# An antibody Fv against a DUF302 domain-containing protein

The starting design was an antibody Fv modelled across several helices and a loop of a bacterial DUF302 domain-containing protein.

Target sequence: MTIAKVEVARFSLTSSKPFDAVVATLRSAIGQPDMIEFFRATRATNNFRDLERVVQSGLGRTGLMLFAEFDLGDILRRETGSETPKIMRFVVGNPLIMKEMVKHVPDAGSYAPVTILIDERPDGVHLSYDQMESYLLPYASAEALAIARDLDAGVTTVMRECAGLKHSDDAARPQE

Starting design: VH: QITLKESGPTLVKPTQTLTLTCTFSGFSIHYLNIESSWIRQPPGKALEWLASISAFHRKHYNPSLKSRLTVTKDTSKNQVVLTMTNMDPVDTATYYCARFDKTAFDYWGQGTLVTVSS VL: DIQMTQSPSSLSTSVGDRVTITCRASQDISKFLAWYQQKPGKAPKLLIYDATKLQSGVASRFSGSGSGTDFTFTISSLQPEDVATYFCQQDYSYPWTFGQGTKLEIK

Structure prediction before any mutation:
Amino acid sequence: MTIAKVEVARFSLTSSKPFDAVVATLRSAIGQPDMIEFFRATRATNNFRDLERVVQSGLGRTGLMLFAEFDLGDILRRETGSETPKIMRFVVGNPLIMKEMVKHVPDAGSYAPVTILIDERPDGVHLSYDQMESYLLPYASAEALAIARDLDAGVTTVMRECAGLKHSDDAARPQE
Amino acid sequence: QITLKESGPTLVKPTQTLTLTCTFSGFSIHYLNIESSWIRQPPGKALEWLASISAFHRKHYNPSLKSRLTVTKDTSKNQVVLTMTNMDPVDTATYYCARFDKTAFDYWGQGTLVTVSS
Amino acid sequence: DIQMTQSPSSLSTSVGDRVTITCRASQDISKFLAWYQQKPGKAPKLLIYDATKLQSGVASRFSGSGSGTDFTFTISSLQPEDVATYFCQQDYSYPWTFGQGTKLEIK
Repeated sequence: MTIAKVEVARFSLTSSKPFDAVVATLRSAIGQPDMIEFFRATRATNNFRDLERVVQSGLGRTGLMLFAEFDLGDILRRETGSETPKIMRFVVGNPLIMKEMVKHVPDAGSYAPVTILIDERPDGVHLSYDQMESYLLPYASAEALAIARDLDAGVTTVMRECAGLKHSDDAARPQE
Repeated sequence: QITLKESGPTLVKPTQTLTLTCTFSGFSIHYLNIESSWIRQPPGKALEWLASISAFHRKHYNPSLKSRLTVTKDTSKNQVVLTMTNMDPVDTATYYCARFDKTAFDYWGQGTLVTVSS
Repeated sequence: DIQMTQSPSSLSTSVGDRVTITCRASQDISKFLAWYQQKPGKAPKLLIYDATKLQSGVASRFSGSGSGTDFTFTISSLQPEDVATYFCQQDYSYPWTFGQGTKLEIK
């Protein structure tokens, strides 16, 4: 038995857009296949190239697909009778990316697919994502870290779109 | 609105190095399913795929030209760059950049004619 | 390398006619084939992907069929605006390769 600590870097955004608009943008950006049919289709393939095409067909325009979603605020709203809080956990990923990390670091299978959490707070709608690079850093695999950095860039790009921000809007840019 | 635009010189001399830039609008080269490609077409001839680069910086080159080609990304500018060394008059062609979205080249640039002559 | 051979190399026919173009792959490429239209001085335009699927915004008179090594592209009723060169392309394996093209003209 071993216990290891992993230092996690959380990417966070706050949006002034309404909660439902942020969520709608996310849904438009990612694939939402029927997961029963998706897994059935993958099991029916006889070679990797055909399997790869089935996975690709499940991806959205940003190269991600939805595996699960959880309305974490539902039980809280039912307890109080309020329309708040609004909290949604979206489990998103890409099996073709996951396989490239797991080749080198099997424990990556515990961290993928990833979570985008979207929740409504007094100061706006928050989006958060724990960076895959931070999870994989202790394993010291250059190959897995390169994939994780690209995954992080892809996920955070989608999050900026959801929040109504351009890629450059969040950078510490000099004002002219 | 998704657009791709090639930029670079239209005239190069034999032995010079060609550098072409493709600028993307309406989508991000950080999208995880996007593969960017360079394809050329000599006047009156078939299309020839040259090189591709994916979101993971995975690169593929046409084996017949591999020693002369380099494809890179400039992620801060949403651009892909092709470098082709030792240009020859037979390399005269229209050079396209195109987006491969999972199954096909769904968006193409307008193309840029590159003429190689002394 | 997978060679893509189109036939015919050119075709001249009348408005309203059915047009058929074939593409043969040098090895089994499953369904990983696309068809493109290219008008003079323009970039190619995607018409058909995965051998049979119509790209969004493309007229329904265009269709594709086949799998494995033999593929067919069809225009059900030729229109004047369909004058172009048509190419097939495989994405089964690198290097990705194109057919030599079929030039379509109207009599």

All structures and binding outcomes here were predicted, with no experimental measurements behind them. Binder residues carry the prefix H: for the heavy chain or L: for the light chain, target residues carry none, and numbering is sequential along each chain.

CDR-H1 lay along the target segment G60 to L64 and the helix bearing T157 and E161. CDR-H2 met I97, E100, I147 and D150. CDR-H3 reached R53, Q56 and L59, while the light chain gathered aromatic and acidic residues around R49 and R53.

## CDR-H3, CDR-H1 and the light-chain loops

From what the model said, H:T103V likely enhanced binding. This CDR-H3 residue rested against R53 both before and after, so the contacts alone did not explain the gain. Valine replaces threonine's hydroxyl with a methyl group, which may have better suited the aliphatic stem of the arginine. The variant became the parent, the design on which further substitutions were made.

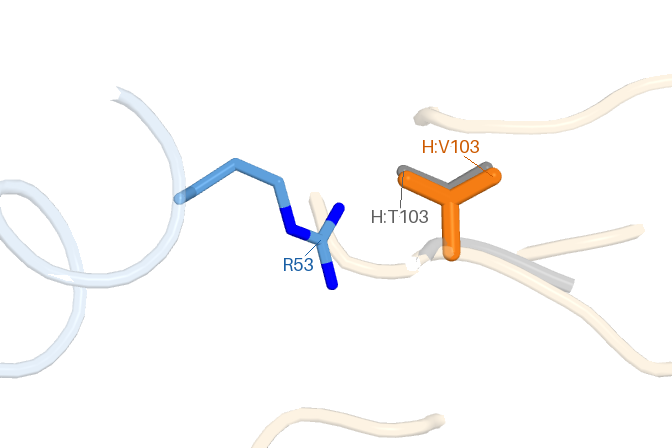
H:T103V beside target R53, with the old side chain in gray, the new one in orange and the target in blue. Only one of the repeated predictions is pictured each time, with dashes for its possible hydrogen bonds; the discussion ignores those that don't recur across predictions.

The H:Y31T and L:Y92E variant's predicted engagement with the target faded sharply. In the parent, H:Y31 of CDR-H1 hydrogen-bonded to R61 and E161 and lay against T62, T157 and E161. L:Y92 of CDR-L3 leaned on R49 and bonded to it through its own backbone. The variant could not be placed reliably, leaving its contacts unknown. Threonine was probably too short to span the tyrosine's site, but either substitution could have caused the loss, and neither was kept.

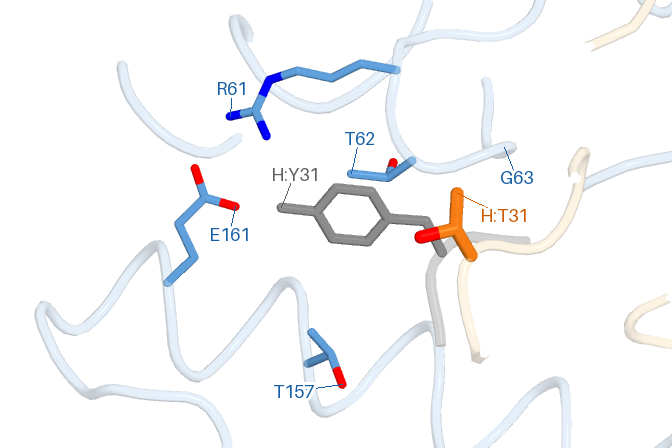
H:Y31T with target R61, T62, G63, T157 and E161.

H:N33S with L:F32Y yielded a binder predicted to grip the target far more firmly than the parent. In CDR-H1, H:N33 had sat against G63 and hydrogen-bonded to its backbone, whereas serine only grazed the stretch from L59 to G63. In CDR-L1, L:Y32 preserved the ring's contact with R49 and R53 and added a hydrogen bond to target D50. The added hydroxyl, an easier fit beside the loop, or both may have helped. The pair was carried forward.

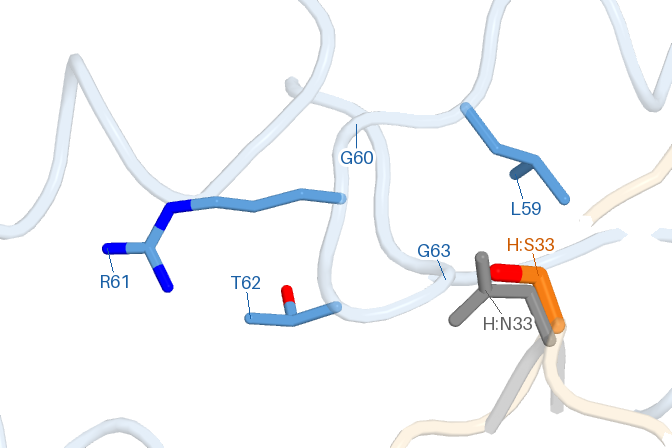
H:N33S beside target residues L59 to G63.

After H:Y31F and H:V103I, the modelled interface was plausibly much less stable. No dependable arrangement of the complex emerged. Phenylalanine lacks the hydroxyl that tyrosine could offer to R61 and E161, and isoleucine adds bulk where valine had met R53. Lost hydrogen bonding and crowding were therefore both possible causes. The parent was retained.

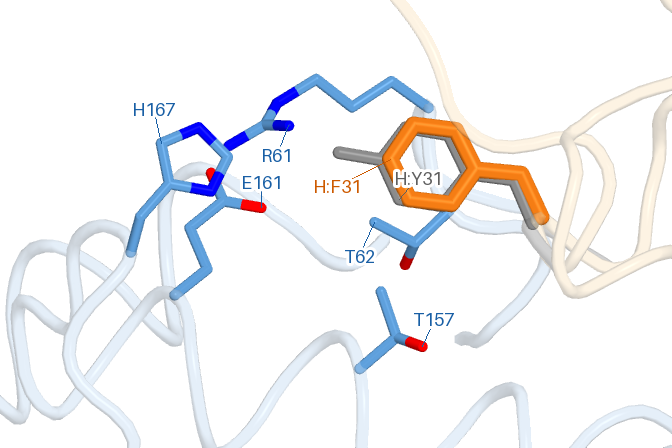
H:Y31F among target R61, T62, T157 and E161.

The H:S33N and L:S30Y variant, modelled in complex with the target, was seemingly a much weaker binder. The restored asparagine contacted G63 and hydrogen-bonded to the backbone of G60 and G63. In CDR-L1, L:S30 had only brushed target D50, and tyrosine lay just as loosely by N47. Asparagine's bonds may not have repaid the cost of accommodating its amide, although the new tyrosine could also have been responsible. Both substitutions were dropped.

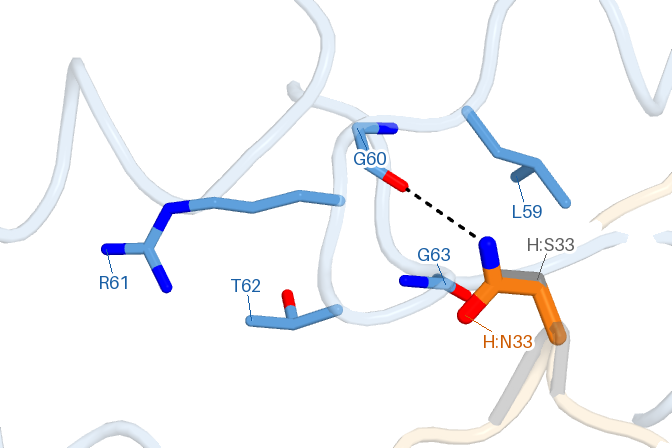
H:S33N alongside target residues L59 to G63.

Following H:V103N and L:Y92H, the target was expected to be bound far worse than by the parent. Asparagine scarcely reached R53, and histidine kept only a glancing contact with R49, without the backbone hydrogen bond. Elsewhere, H:Y31 no longer lay against E161. The hold on both arginines appeared to loosen, though the share due to each substitution was unclear, and the parent stayed.

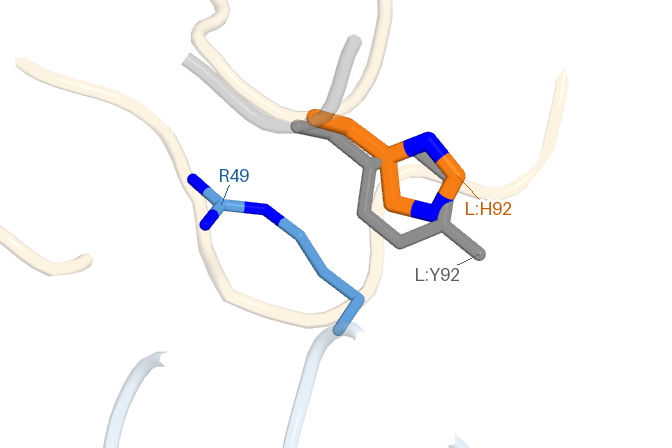
L:Y92H next to target R49.

## CDR-H2 and the surface around I97

According to the model, H:H30A with H:F56Y likely enhanced binding. In CDR-H1, histidine had rested on A153, while alanine only skimmed A153, G154 and T157. In CDR-H2, tyrosine kept phenylalanine's contacts with I97 and D150 and extended to E100. Either the wider contact at H:56 or the reduced bulk at H:30 could have accounted for the gain. Both entered the parent.

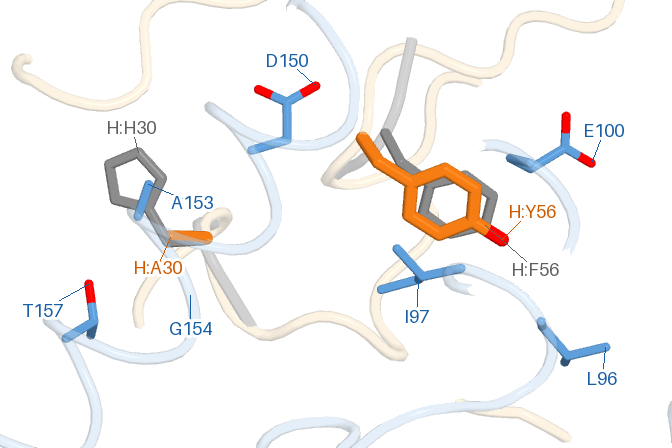
H:F56Y and H:H30A with target I97, E100, D150, A153, G154 and T157.

The H:Y56I variant's computed engagement with the target intensified. Isoleucine gave up E100, retained I97 and D150, and reached I147. In CDR-H3, H:K102 also gained a hydrogen bond to the G60 backbone. A branched aliphatic side chain apparently fitted the hydrophobic patch of I97 and I147 better than a long ring with a polar tip. This variant became the parent.

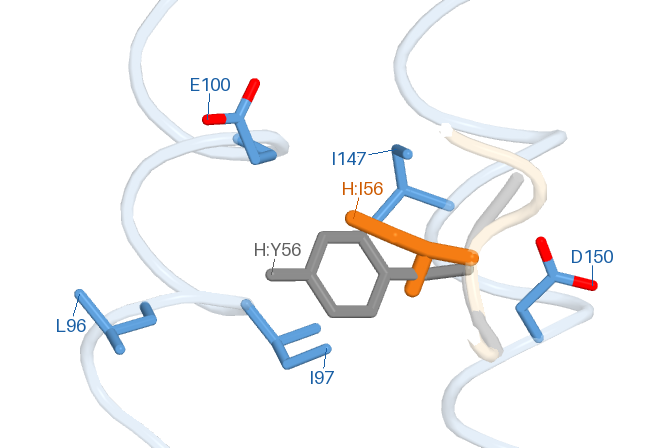
H:Y56I among target L96, I97, E100, I147 and D150.

H:R58L yielded a binder predicted to hold the target less firmly than the parent. This CDR-H2 arginine had formed a salt bridge with E100, despite lying near the positive charges of K99 and K103. Leucine touched E100 but could not pair with its charge, and the bond from H:K102 to G60 disappeared. The salt bridge was probably worth more than relief from the nearby lysines, and arginine remained.

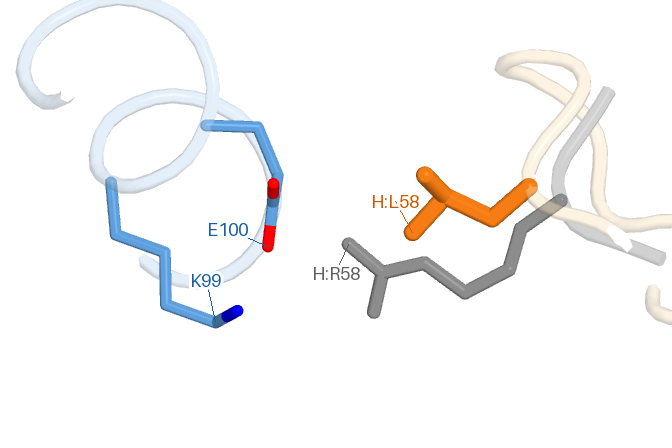
H:R58L beside target K99 and E100.

## CDR-L3 at R49

After L:Y92D, the modelled interface was plausibly about as stable as before. Aspartate lost the ring's packing against R49 but maintained the backbone hydrogen bond. The ring thus seemed dispensable, although a negative charge near the arginine might have offset its loss. With no clear gain, the parent kept tyrosine.

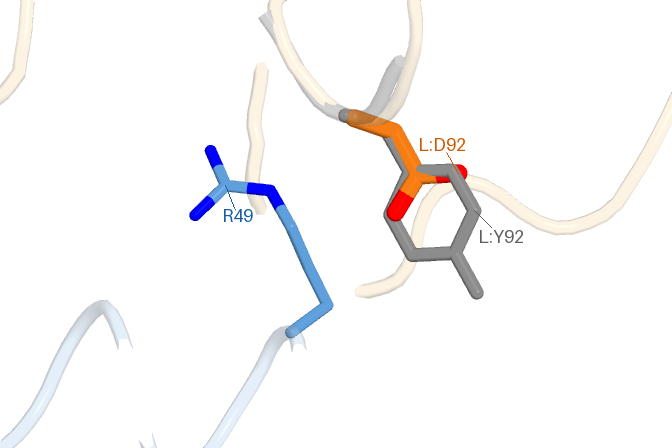
L:Y92D next to target R49.

## CDR-H1 and the surfaces on either side

Modelled on the target, the H:Y31L and H:I56Y variant appeared to be a much weaker binder. Leucine retained only T62, losing the hydrogen bonds to R61 and E161 and the packing along the helix. H:Y56 again contacted E100 in place of I147. H:S33 gained a bond to the R61 backbone, and H:H57 settled against D150 with a backbone hydrogen bond. Meanwhile H:R58 lost its salt bridge and its proximity to K103, and H:K102 released G60.

The earlier comparison of tyrosine and isoleucine at H:56 had shown a smaller difference, suggesting that H:Y31L added to the damage. Neither substitution was kept.

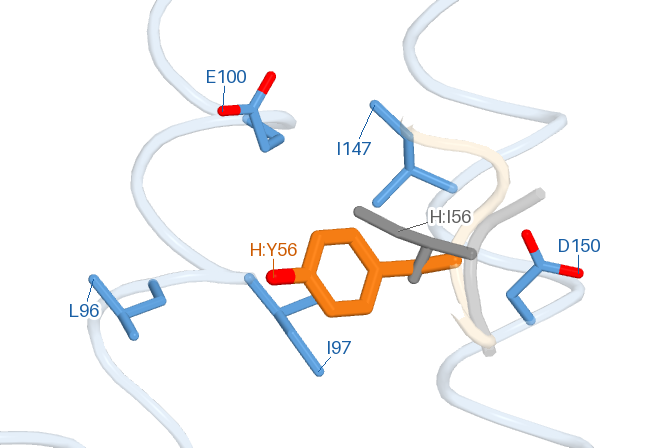
H:I56Y among target L96, I97, E100, I147 and D150.

Following H:L32N and H:H57K, the target was predicted to be bound much more poorly than by the parent. H:L32 of CDR-H1 had nestled among G63, L64, L151 and G154. Asparagine preserved the main-chain hydrogen bond with T62 and touched G63 and I97, but left L64, L151 and G154. In CDR-H2, lysine turned histidine's hydrogen bond to D150 into a salt bridge. H:Y31 gained contact with V158 but lost its bond to R61, and H:K102 lost its bond to G60. A polar amide in a hydrophobic pocket was a plausible cause, though it was not tested alone. The parent was unchanged.

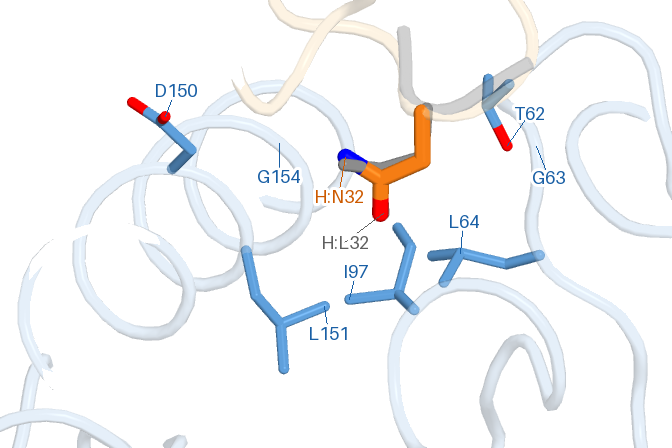
H:L32N with target T62, G63, L64, I97, L151 and G154.

By the model's account, H:S33I likely diminished binding greatly. Where serine had made only light contact, isoleucine pressed against L59, T62 and G63, and H:K102 again lost its bond to G60. Because this substitution stood alone, it gave the clearest indication that the target loop left little room at H:33, in keeping with both comparisons involving asparagine. Serine stayed.

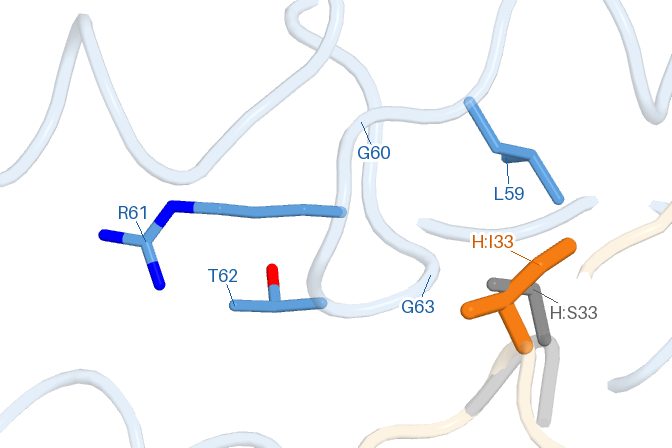
H:S33I beside target residues L59 to G63.

The H:L32R and L:D50G variant's predicted engagement fell away steeply, and its position on the target could not be established with confidence. Arginine put a long, charged side chain where leucine had met L64 and L151, while glycine removed the CDR-L2 carboxylate that had paired with R53. Either could have disrupted the interface, and neither was adopted.

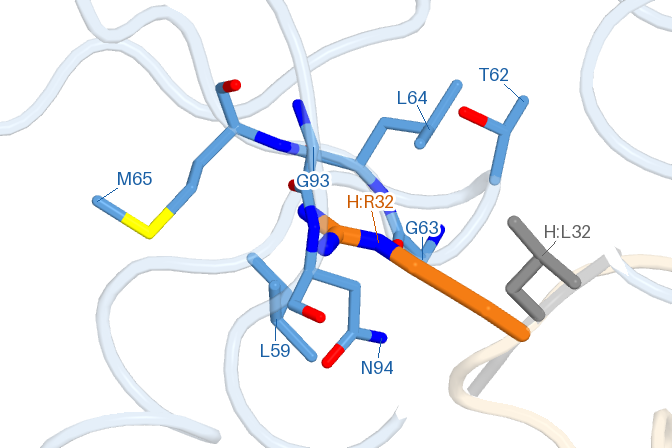
H:L32R, with the variant laid onto the parent's pose, near target L59, T62, G63, L64, M65, G93 and N94.

## The whole interface

The best design overall was the parent established by H:Y56I. It differed from the start by H:H30A, H:N33S, H:F56I, H:T103V and L:F32Y, and it was predicted to bind far better, through a confidently modelled interface.

Final design: VH: QITLKESGPTLVKPTQTLTLTCTFSGFSIAYLSIESSWIRQPPGKALEWLASISAIHRKHYNPSLKSRLTVTKDTSKNQVVLTMTNMDPVDTATYYCARFDKVAFDYWGQGTLVTVSS VL: DIQMTQSPSSLSTSVGDRVTITCRASQDISKYLAWYQQKPGKAPKLLIYDATKLQSGVASRFSGSGSGTDFTFTISSLQPEDVATYFCQQDYSYPWTFGQGTKLEIK

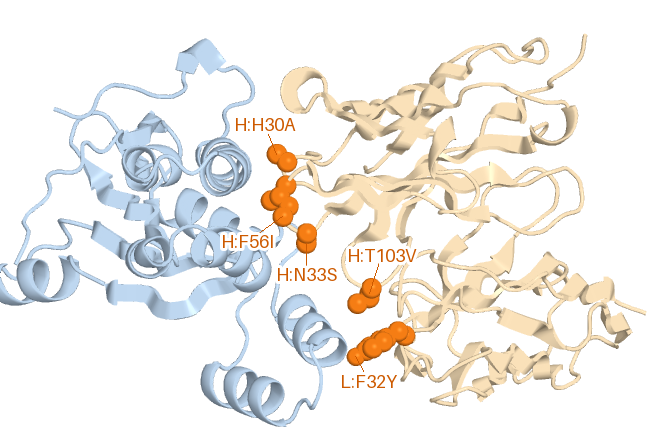
The final complex, with the target in pale blue, the binder in pale orange and the side chains that differ from the start as orange spheres.

In CDR-H1, the predictions favored tyrosine at H:31 to bridge R61 and E161, leucine at H:32 to fill the space by L64 and L151, and a small serine at H:33 beside the target loop. The evidence for H:31 and H:32 came only from paired substitutions, but every variant altering either fared far worse. Alanine sufficed at H:30. In CDR-H2, single substitutions supported an aliphatic isoleucine at H:56 against I97 and I147, and arginine at H:58 opposite E100.

Around R49 and R53, the favored design combined nonpolar valine at H:103, a tyrosine at L:32 that also reached target D50, and the carboxylates of L:D50 and L:D91. L:92 accepted tyrosine or aspartate, both of which preserved the backbone bond to R49.

The predictions argued against bulk at H:33 and loss of the charge at H:58, and, less directly, against replacing H:Y31 or placing polar or charged side chains at H:32. Added contacts did not by themselves improve predicted binding, which seemed to depend on matching each side chain's size and polarity to its site.